The target was a DUF721 domain-containing protein from Aquabacterium sp.

Target sequence: MSRPKPSVPDALPVRDALGRSDVLQHLQRRLREAAELLSVARDVLPGELGAQVSSGTLDETGWTLLARSSAAAAKLRQCLPRIEEALARRGRQVNAIKVRVQSAYRP

Starting nanobody, numbered sequentially along the chain: QVQLQESGGGLVQAGGSLRLSCAASGTIVRDNTTGWYRQAPGKEREFVATILSNGKTFYADSVKGRFTISRDNAKNTVYLQMNSLKPEDTAVYYCAVAEPGEGGSYDYWKYWGQGTQVTVSS

Computed backbone of the complex, before any changes:
Amino acid sequence: MSRPKPSVPDALPVRDALGRSDVLQHLQRRLREAAELLSVARDVLPGELGAQVSSGTLDETGWTLLARSSAAAAKLRQCLPRIEEALARRGRQVNAIKVRVQSAYRP
Amino acid sequence: QVQLQESGGGLVQAGGSLRLSCAASGTIVRDNTTGWYRQAPGKEREFVATILSNGKTFYADSVKGRFTISRDNAKNTVYLQMNSLKPEDTAVYYCAVAEPGEGGSYDYWKYWGQGTQVTVSS
Repeated sequence: MSRPKPSVPDALPVRDALGRSDVLQHLQRRLREAAELLSVARDVLPGELGAQVSSGTLDETGWTLLARSSAAAAKLRQCLPRIEEALARRGRQVNAIKVRVQSAYRP
Repeated sequence: QVQLQESGGGLVQAGGSLRLSCAASGTIVRDNTTGWYRQAPGKEREFVATILSNGKTFYADSVKGRFTISRDNAKNTVYLQMNSLKPEDTAVYYCAVAEPGEGGSYDYWKYWGQGTQVTVSS
């Protein structure tokens, strides 16, 4: 564990390694949390609607749910109070649940 | 170090009332989702009630209209008022705190108390 101490001119490499590790751990936690939130949401969604919903971003501003169509988005918005209740029963509170229509994108 | 201490349990006749308290230290109940769970012998732990940081409350269907969750932020304490108690409410009651983050902790409910026994006789 004897690594050279970073100097002030080389603080960027130490910060990069430290920052990347923090970013990776933070990202991994958010991905696990988003997957868990989506599983909870799908438990309270009508069966076919759950298949048309995926998770977008999860951050301090809230949690984005992506719907495959405007019709699915409208149905999803009607289910948001049930999703919030299901999350709360598990001790979860997000700042907002945002619904977006997933664009039809193919690279 | 977070500690949660439940109190107020005991033996009560059916139709009676009890008020459970959960005193917290090392965390702030105002800022976090807090809740109550219960576990009867031979059964899985089940949700009872939760109160969000914004004061919104949620209840299990089996207790709606009979139980009320509340908090006293000055005392850093969460309460469960239990009215019209039934033998089916007999269980160990646990309070729990979920700390906020970017959507909460990995386990959601991060801290748990040791539990208080409630026994409702018929």

All structures and effects of sequence changes were inferred by computation, and none was measured.

The first candidate carried D107V in the binder's CDR3, where the aspartate had no consistent contact with the target. Against the starting design, predicted binding was weaker. No reliable pose emerged, and the contacts offered no explanation.

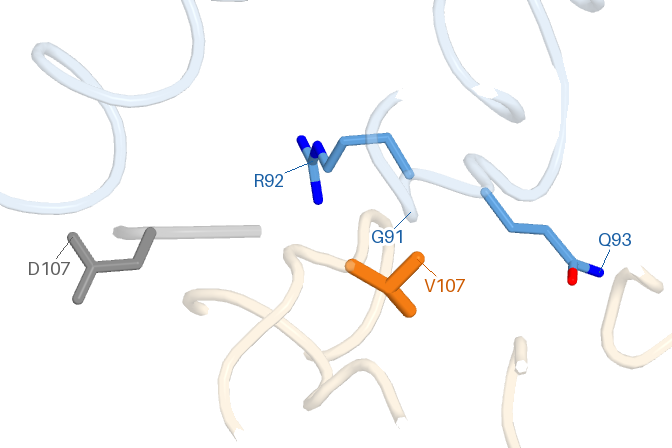
D107V overlaid on the earlier pose near target G91, R92 and Q93, with the old side chain gray, the new one orange and target residues blue. Dashes in these pictures mark polar contacts in a single prediction; the description keeps to bonds found in a majority of the models.

The next candidate combined F58Y in CDR2 with Y106S in CDR3. F58 had packed against the target's helical E84, E85 and A88, while Y106 grazed its E33 and E36. In short, binding was likely much worse. The complex could not be placed with confidence, and either the added hydroxyl or the lost ring could have been responsible.

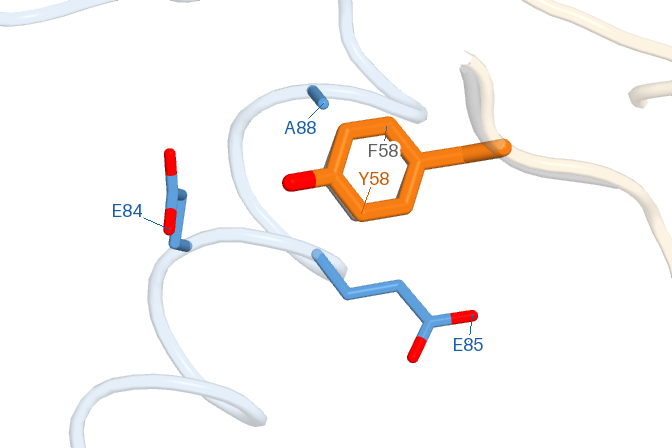
F58Y overlaid on the earlier pose, with target E84, E85 and A88.

T50D replaced a CDR2 threonine that rested on target A88. The predicted verdict was sharply reduced binding, with no dependable pose. Burying a carboxylate against an alanine methyl group was probably costly.

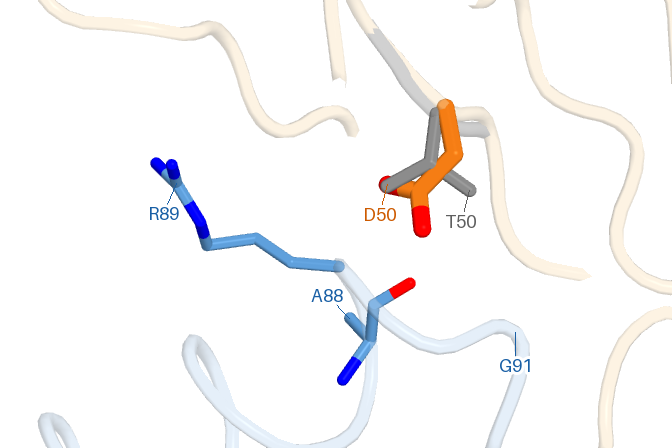
T50D overlaid on the earlier pose, with target A88, R89 and G91.

K56P and Y59N were made together in CDR2. K56 had formed a salt bridge with target E84, and Y59 had brushed target E85 and R89. Relative to the start, modelled binding was far weaker and the pose uncertain. Proline could not keep the salt bridge and may have strained the backbone, although its effect was not isolated.

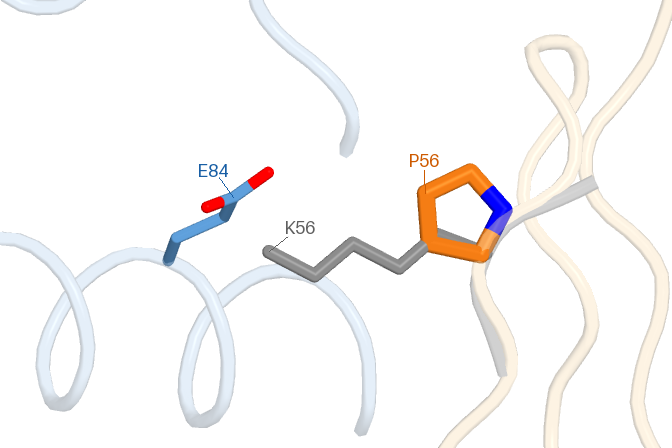
K56P overlaid on the earlier pose, with target E84.

E102H was paired with W109D in CDR3. E102 had only skimmed target E33, whereas W109 hydrogen-bonded to the backbone of target R89 and packed on R90 and G91. Put briefly, binding was likely worse. No clear pose was found, and loss of the well-connected tryptophan was the more plausible cause.

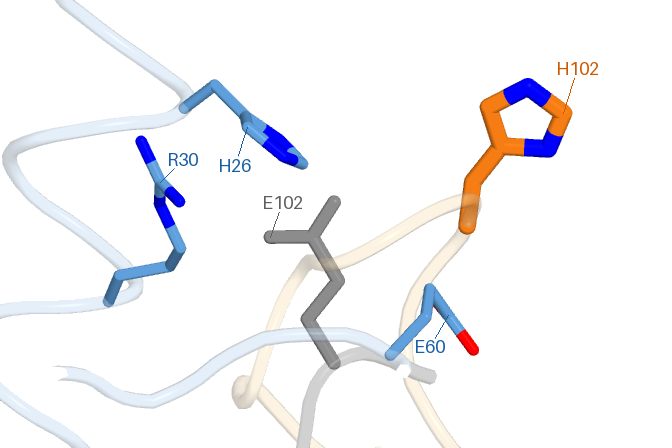
E102H overlaid on the earlier pose, with target H26, R30 and E60.

G101A and Y106F altered two CDR3 residues, the glycine without a steady partner and the tyrosine in slight contact with target E33 and E36. The computed verdict was reduced binding. The pose was unresolved, and such sparse original contacts did not explain the decline.

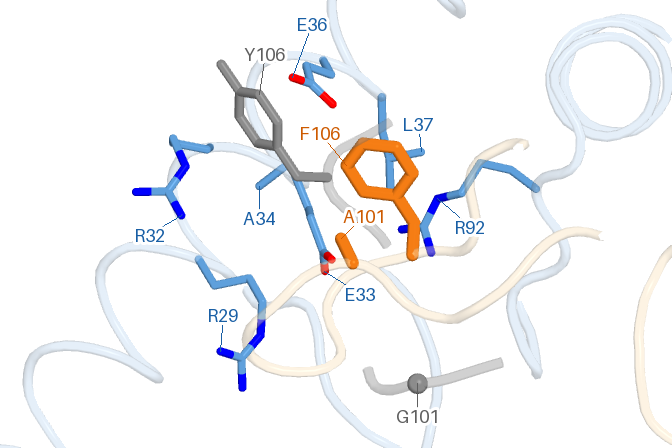
G101A and Y106F overlaid on the earlier pose, with target residues including E33, E36, L37 and R92.

T50M and K56R changed the CDR2 residues that packed on target A88 and paired with target E84, respectively. Compared with the start, predicted binding was much weaker, without a trustworthy pose. Arginine retained the positive charge, so crowding by methionine was a reasonable suspect, though either swap could have contributed.

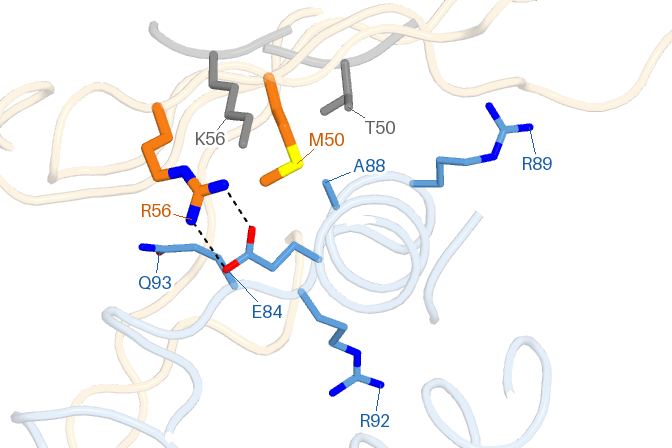
T50M and K56R, with target E84, A88, R89, R92 and Q93.

G104K and Y108D followed in CDR3. G104 had no regular partner, and Y108 lay against target L37, R90 and R92. In brief, there was likely no change in binding. K104 grazed target E33 and Q93, while D108 packed on R90 and formed salt bridges with both arginines. Charge pairing may have offset the lost aromatic packing. The starting design was retained.

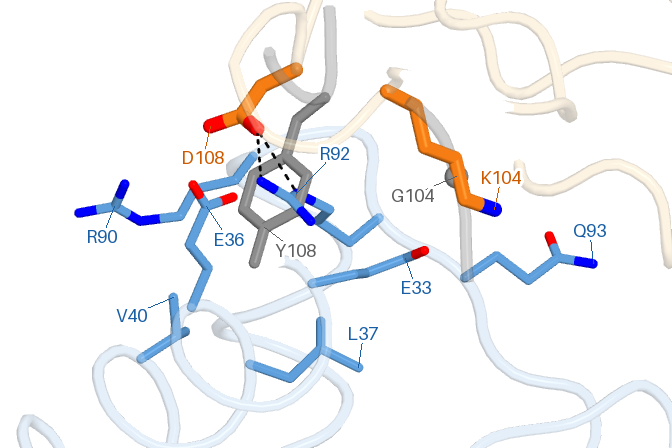
G104K and Y108D, with target residues including E33, L37, R90, R92 and Q93.

F58N and Y59E removed two CDR2 rings, the first seated on target E84, E85 and A88 and the second just reaching E85 and R89. The verdict was a large predicted reduction in binding, with no settled pose. Lost packing and a new negative charge near the target's glutamates were both possible causes.

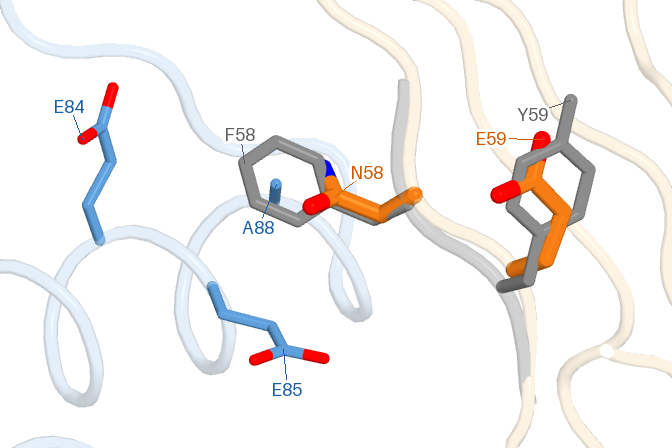
F58N and Y59E overlaid on the earlier pose, with target E84, E85 and A88.

S105Y was combined with Y108G in CDR3. S105 had lightly touched target E33, and Y108 had packed on target L37, R90 and R92. Against the start, predicted binding was far stronger, making this the best design so far. Y105 hydrogen-bonded to target R29 and E33 and packed on E33, L58 and V94. Binder G108 and Y106 formed backbone-to-backbone hydrogen bonds with target G91 and Q93, respectively. Meanwhile, binder S53 lost its backbone bond to Q93, and binder D107 sat near the like-charged target E33. The swaps were not separated, but the new ring may have anchored CDR3 while glycine let it lie along the target's loop.

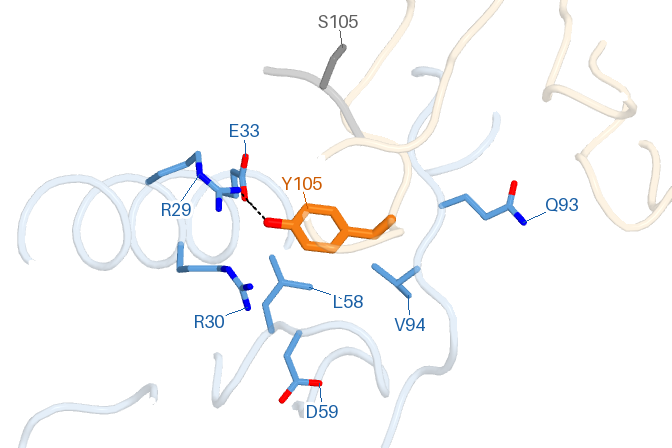
S105Y with the old binder overlaid on the new pose, showing target residues including R29, E33, L58 and V94.

On this new background, G104K and G108S replaced CDR3 glycines that skimmed target N95 and bonded to the backbone of target G91, respectively. The short version was likely worse binding. K104 brushed target E60, Q93 and N95, and S108 made only faint contact with R90, G91 and R92. Binder S53 regained its backbone bond and D107 no longer crowded target E33, but losing the G91 bond may have outweighed both.

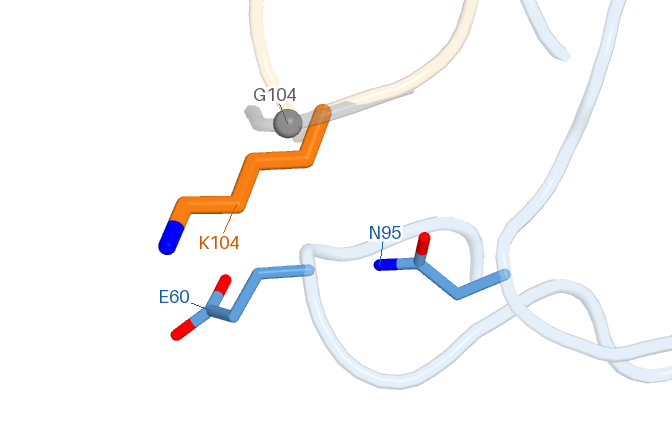
G104K, with target E60 and N95.

T50I and F58W enlarged two CDR2 residues, both packed on target A88 and the latter also on E84 and E85. The modelled verdict was greatly reduced binding. Both kept their partners, but binder K56 lost its packing on target E84. This helical face may have had little room for extra bulk.

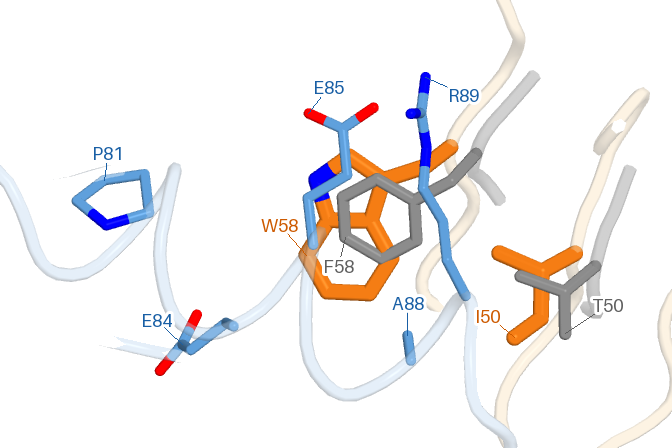
T50I and F58W, with target P81, E84, E85, A88 and R89.

T33Q lengthened a CDR1 residue that hydrogen-bonded to target Q93. Versus the best design so far, predicted binding was roughly equivalent. Q33 instead bonded to the backbone of target A88 and packed on G91, while binder S53 and G103 gained backbone bonds to target Q93 and E60. The exchange apparently balanced out, and the swap was not kept.

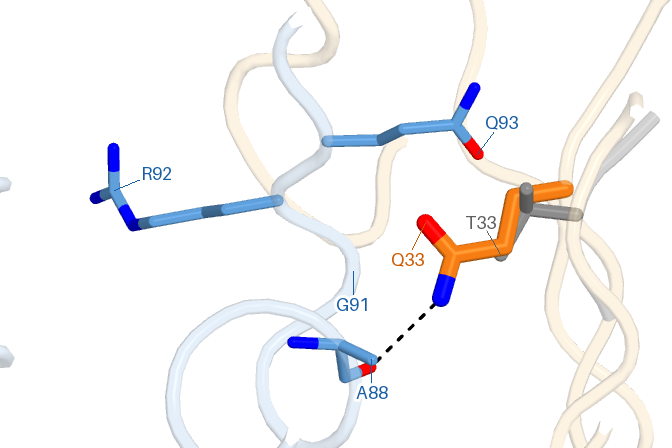
T33Q, with target A88, G91, R92 and Q93.

F58R in CDR2 accompanied D107W in CDR3. F58 had covered target E84, E85 and A88, and D107 had formed a salt bridge with target R92 while lying against E33 and near E36. In sum, binding was likely far worse, and no convincing pose remained. Arginine's charge suited the glutamates in principle, but the lost phenyl ring or the bulky tryptophan may have mattered more.

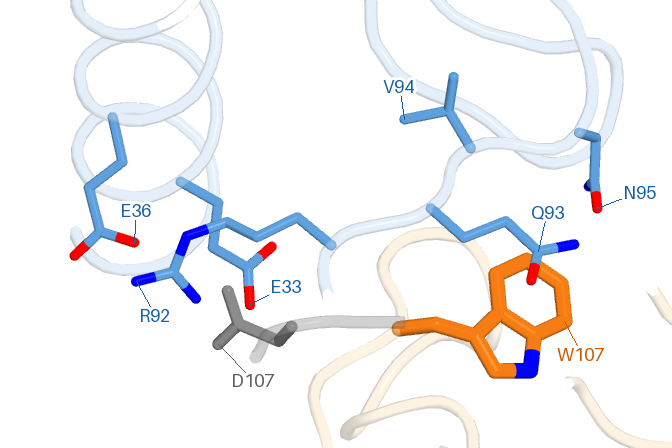
D107W, with target residues including E33, E36, R92 and Q93.

P100L changed a CDR3 proline that had no persistent target contact. The predicted verdict was improved binding, and the candidate became the best design so far. L100 also lacked a partner, but binder G103 gained a backbone-to-backbone bond with target E60. Removing proline may have relaxed the loop, although the same bond had appeared with T33Q without a net benefit.

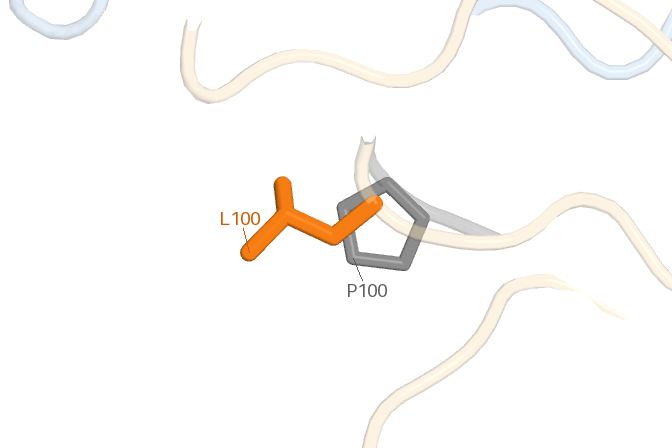
P100L, with no target residue close enough to be drawn.

E102P and D107V then removed two acids from CDR3. E102 had formed a salt bridge with target R29, and D107 had sat near target E33. Against the best design so far, computed binding was stronger, and both swaps were carried forward. P102 packed on R29, and V107 lightly touched target E33, G91 and R92. Relief of charge repulsion or a stiffer loop may have helped. Since D107V alone had fared worse in the starting design, any benefit from it probably depended on the remodelled CDR3.

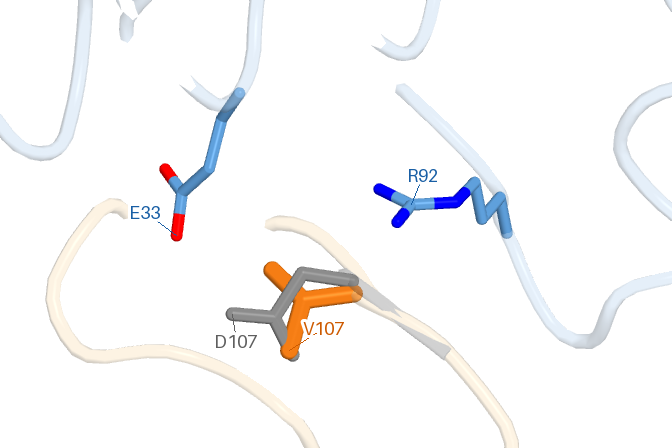
D107V, with target E33 and R92.

Y105H and Y106F altered adjacent CDR3 tyrosines. Y105 had hydrogen-bonded to target E33 and packed on E33, L58 and D59, while Y106 packed on target R92 and Q93 and bonded to the Q93 backbone. The short answer was likely worse binding. Both hydrogen bonds survived, but H105 packed only on L58 and V94, and F106 only on Q93. Binder V107 gained packing on target E33, and binder G104 lost its bond to target N95. The smaller side chains probably fitted less completely.

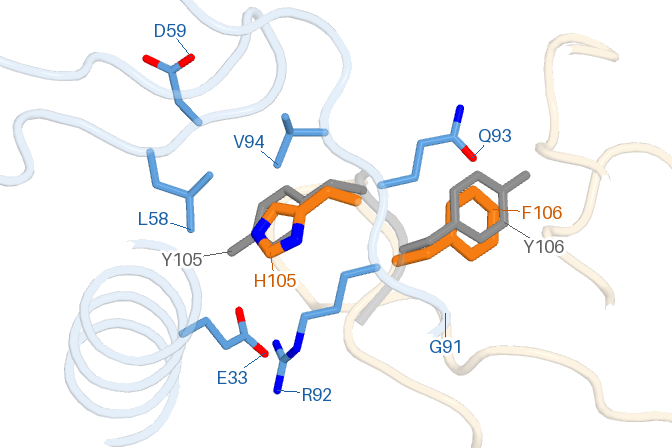
Y105H and Y106F, with target residues including E33, L58, D59, R92 and Q93.

The best design overall carried P100L, E102P, S105Y, D107V and Y108G. Its interface was modelled with confidence, and its predicted binding was far stronger than that of the start.

Final sequence: QVQLQESGGGLVQAGGSLRLSCAASGTIVRDNTTGWYRQAPGKEREFVATILSNGKTFYADSVKGRFTISRDNAKNTVYLQMNSLKPEDTAVYYCAVAELGPGGYYVGWKYWGQGTQVTVSS

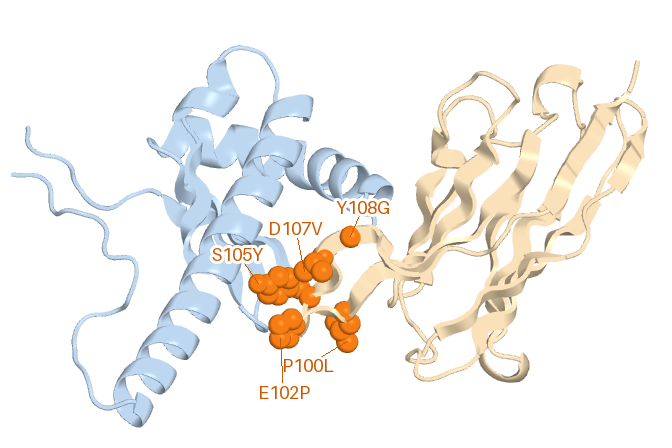
The final complex, with the target pale blue, the binder pale orange and side chains that differ from the start as orange spheres.

The predictions favored a binder that fitted closely against the target's E84–R90 helical segment and followed the adjoining G91–N95 loop. On the helix, they favored a small uncharged residue at binder position 50, phenylalanine at 58 and lysine at 56 opposite target E84. Binder Y37, F47 and W109 held the region around target R89, while T33, L52 and S53 met target Q93. In CDR3, they favored tyrosine at 105 against target E33, L58 and D59, tyrosine at 106 along target R92 and Q93, and glycines at 104 and 108 for backbone bonds to target N95 and G91. With that arrangement in place, leucine at 100 and the pairing of proline at 102 with valine at 107 were preferred. The predictions argued against charge or bulk at binder position 50, replacing F58, and disturbing K56, Y106 or W109, although most of these warnings came from paired swaps whose separate effects remained unknown.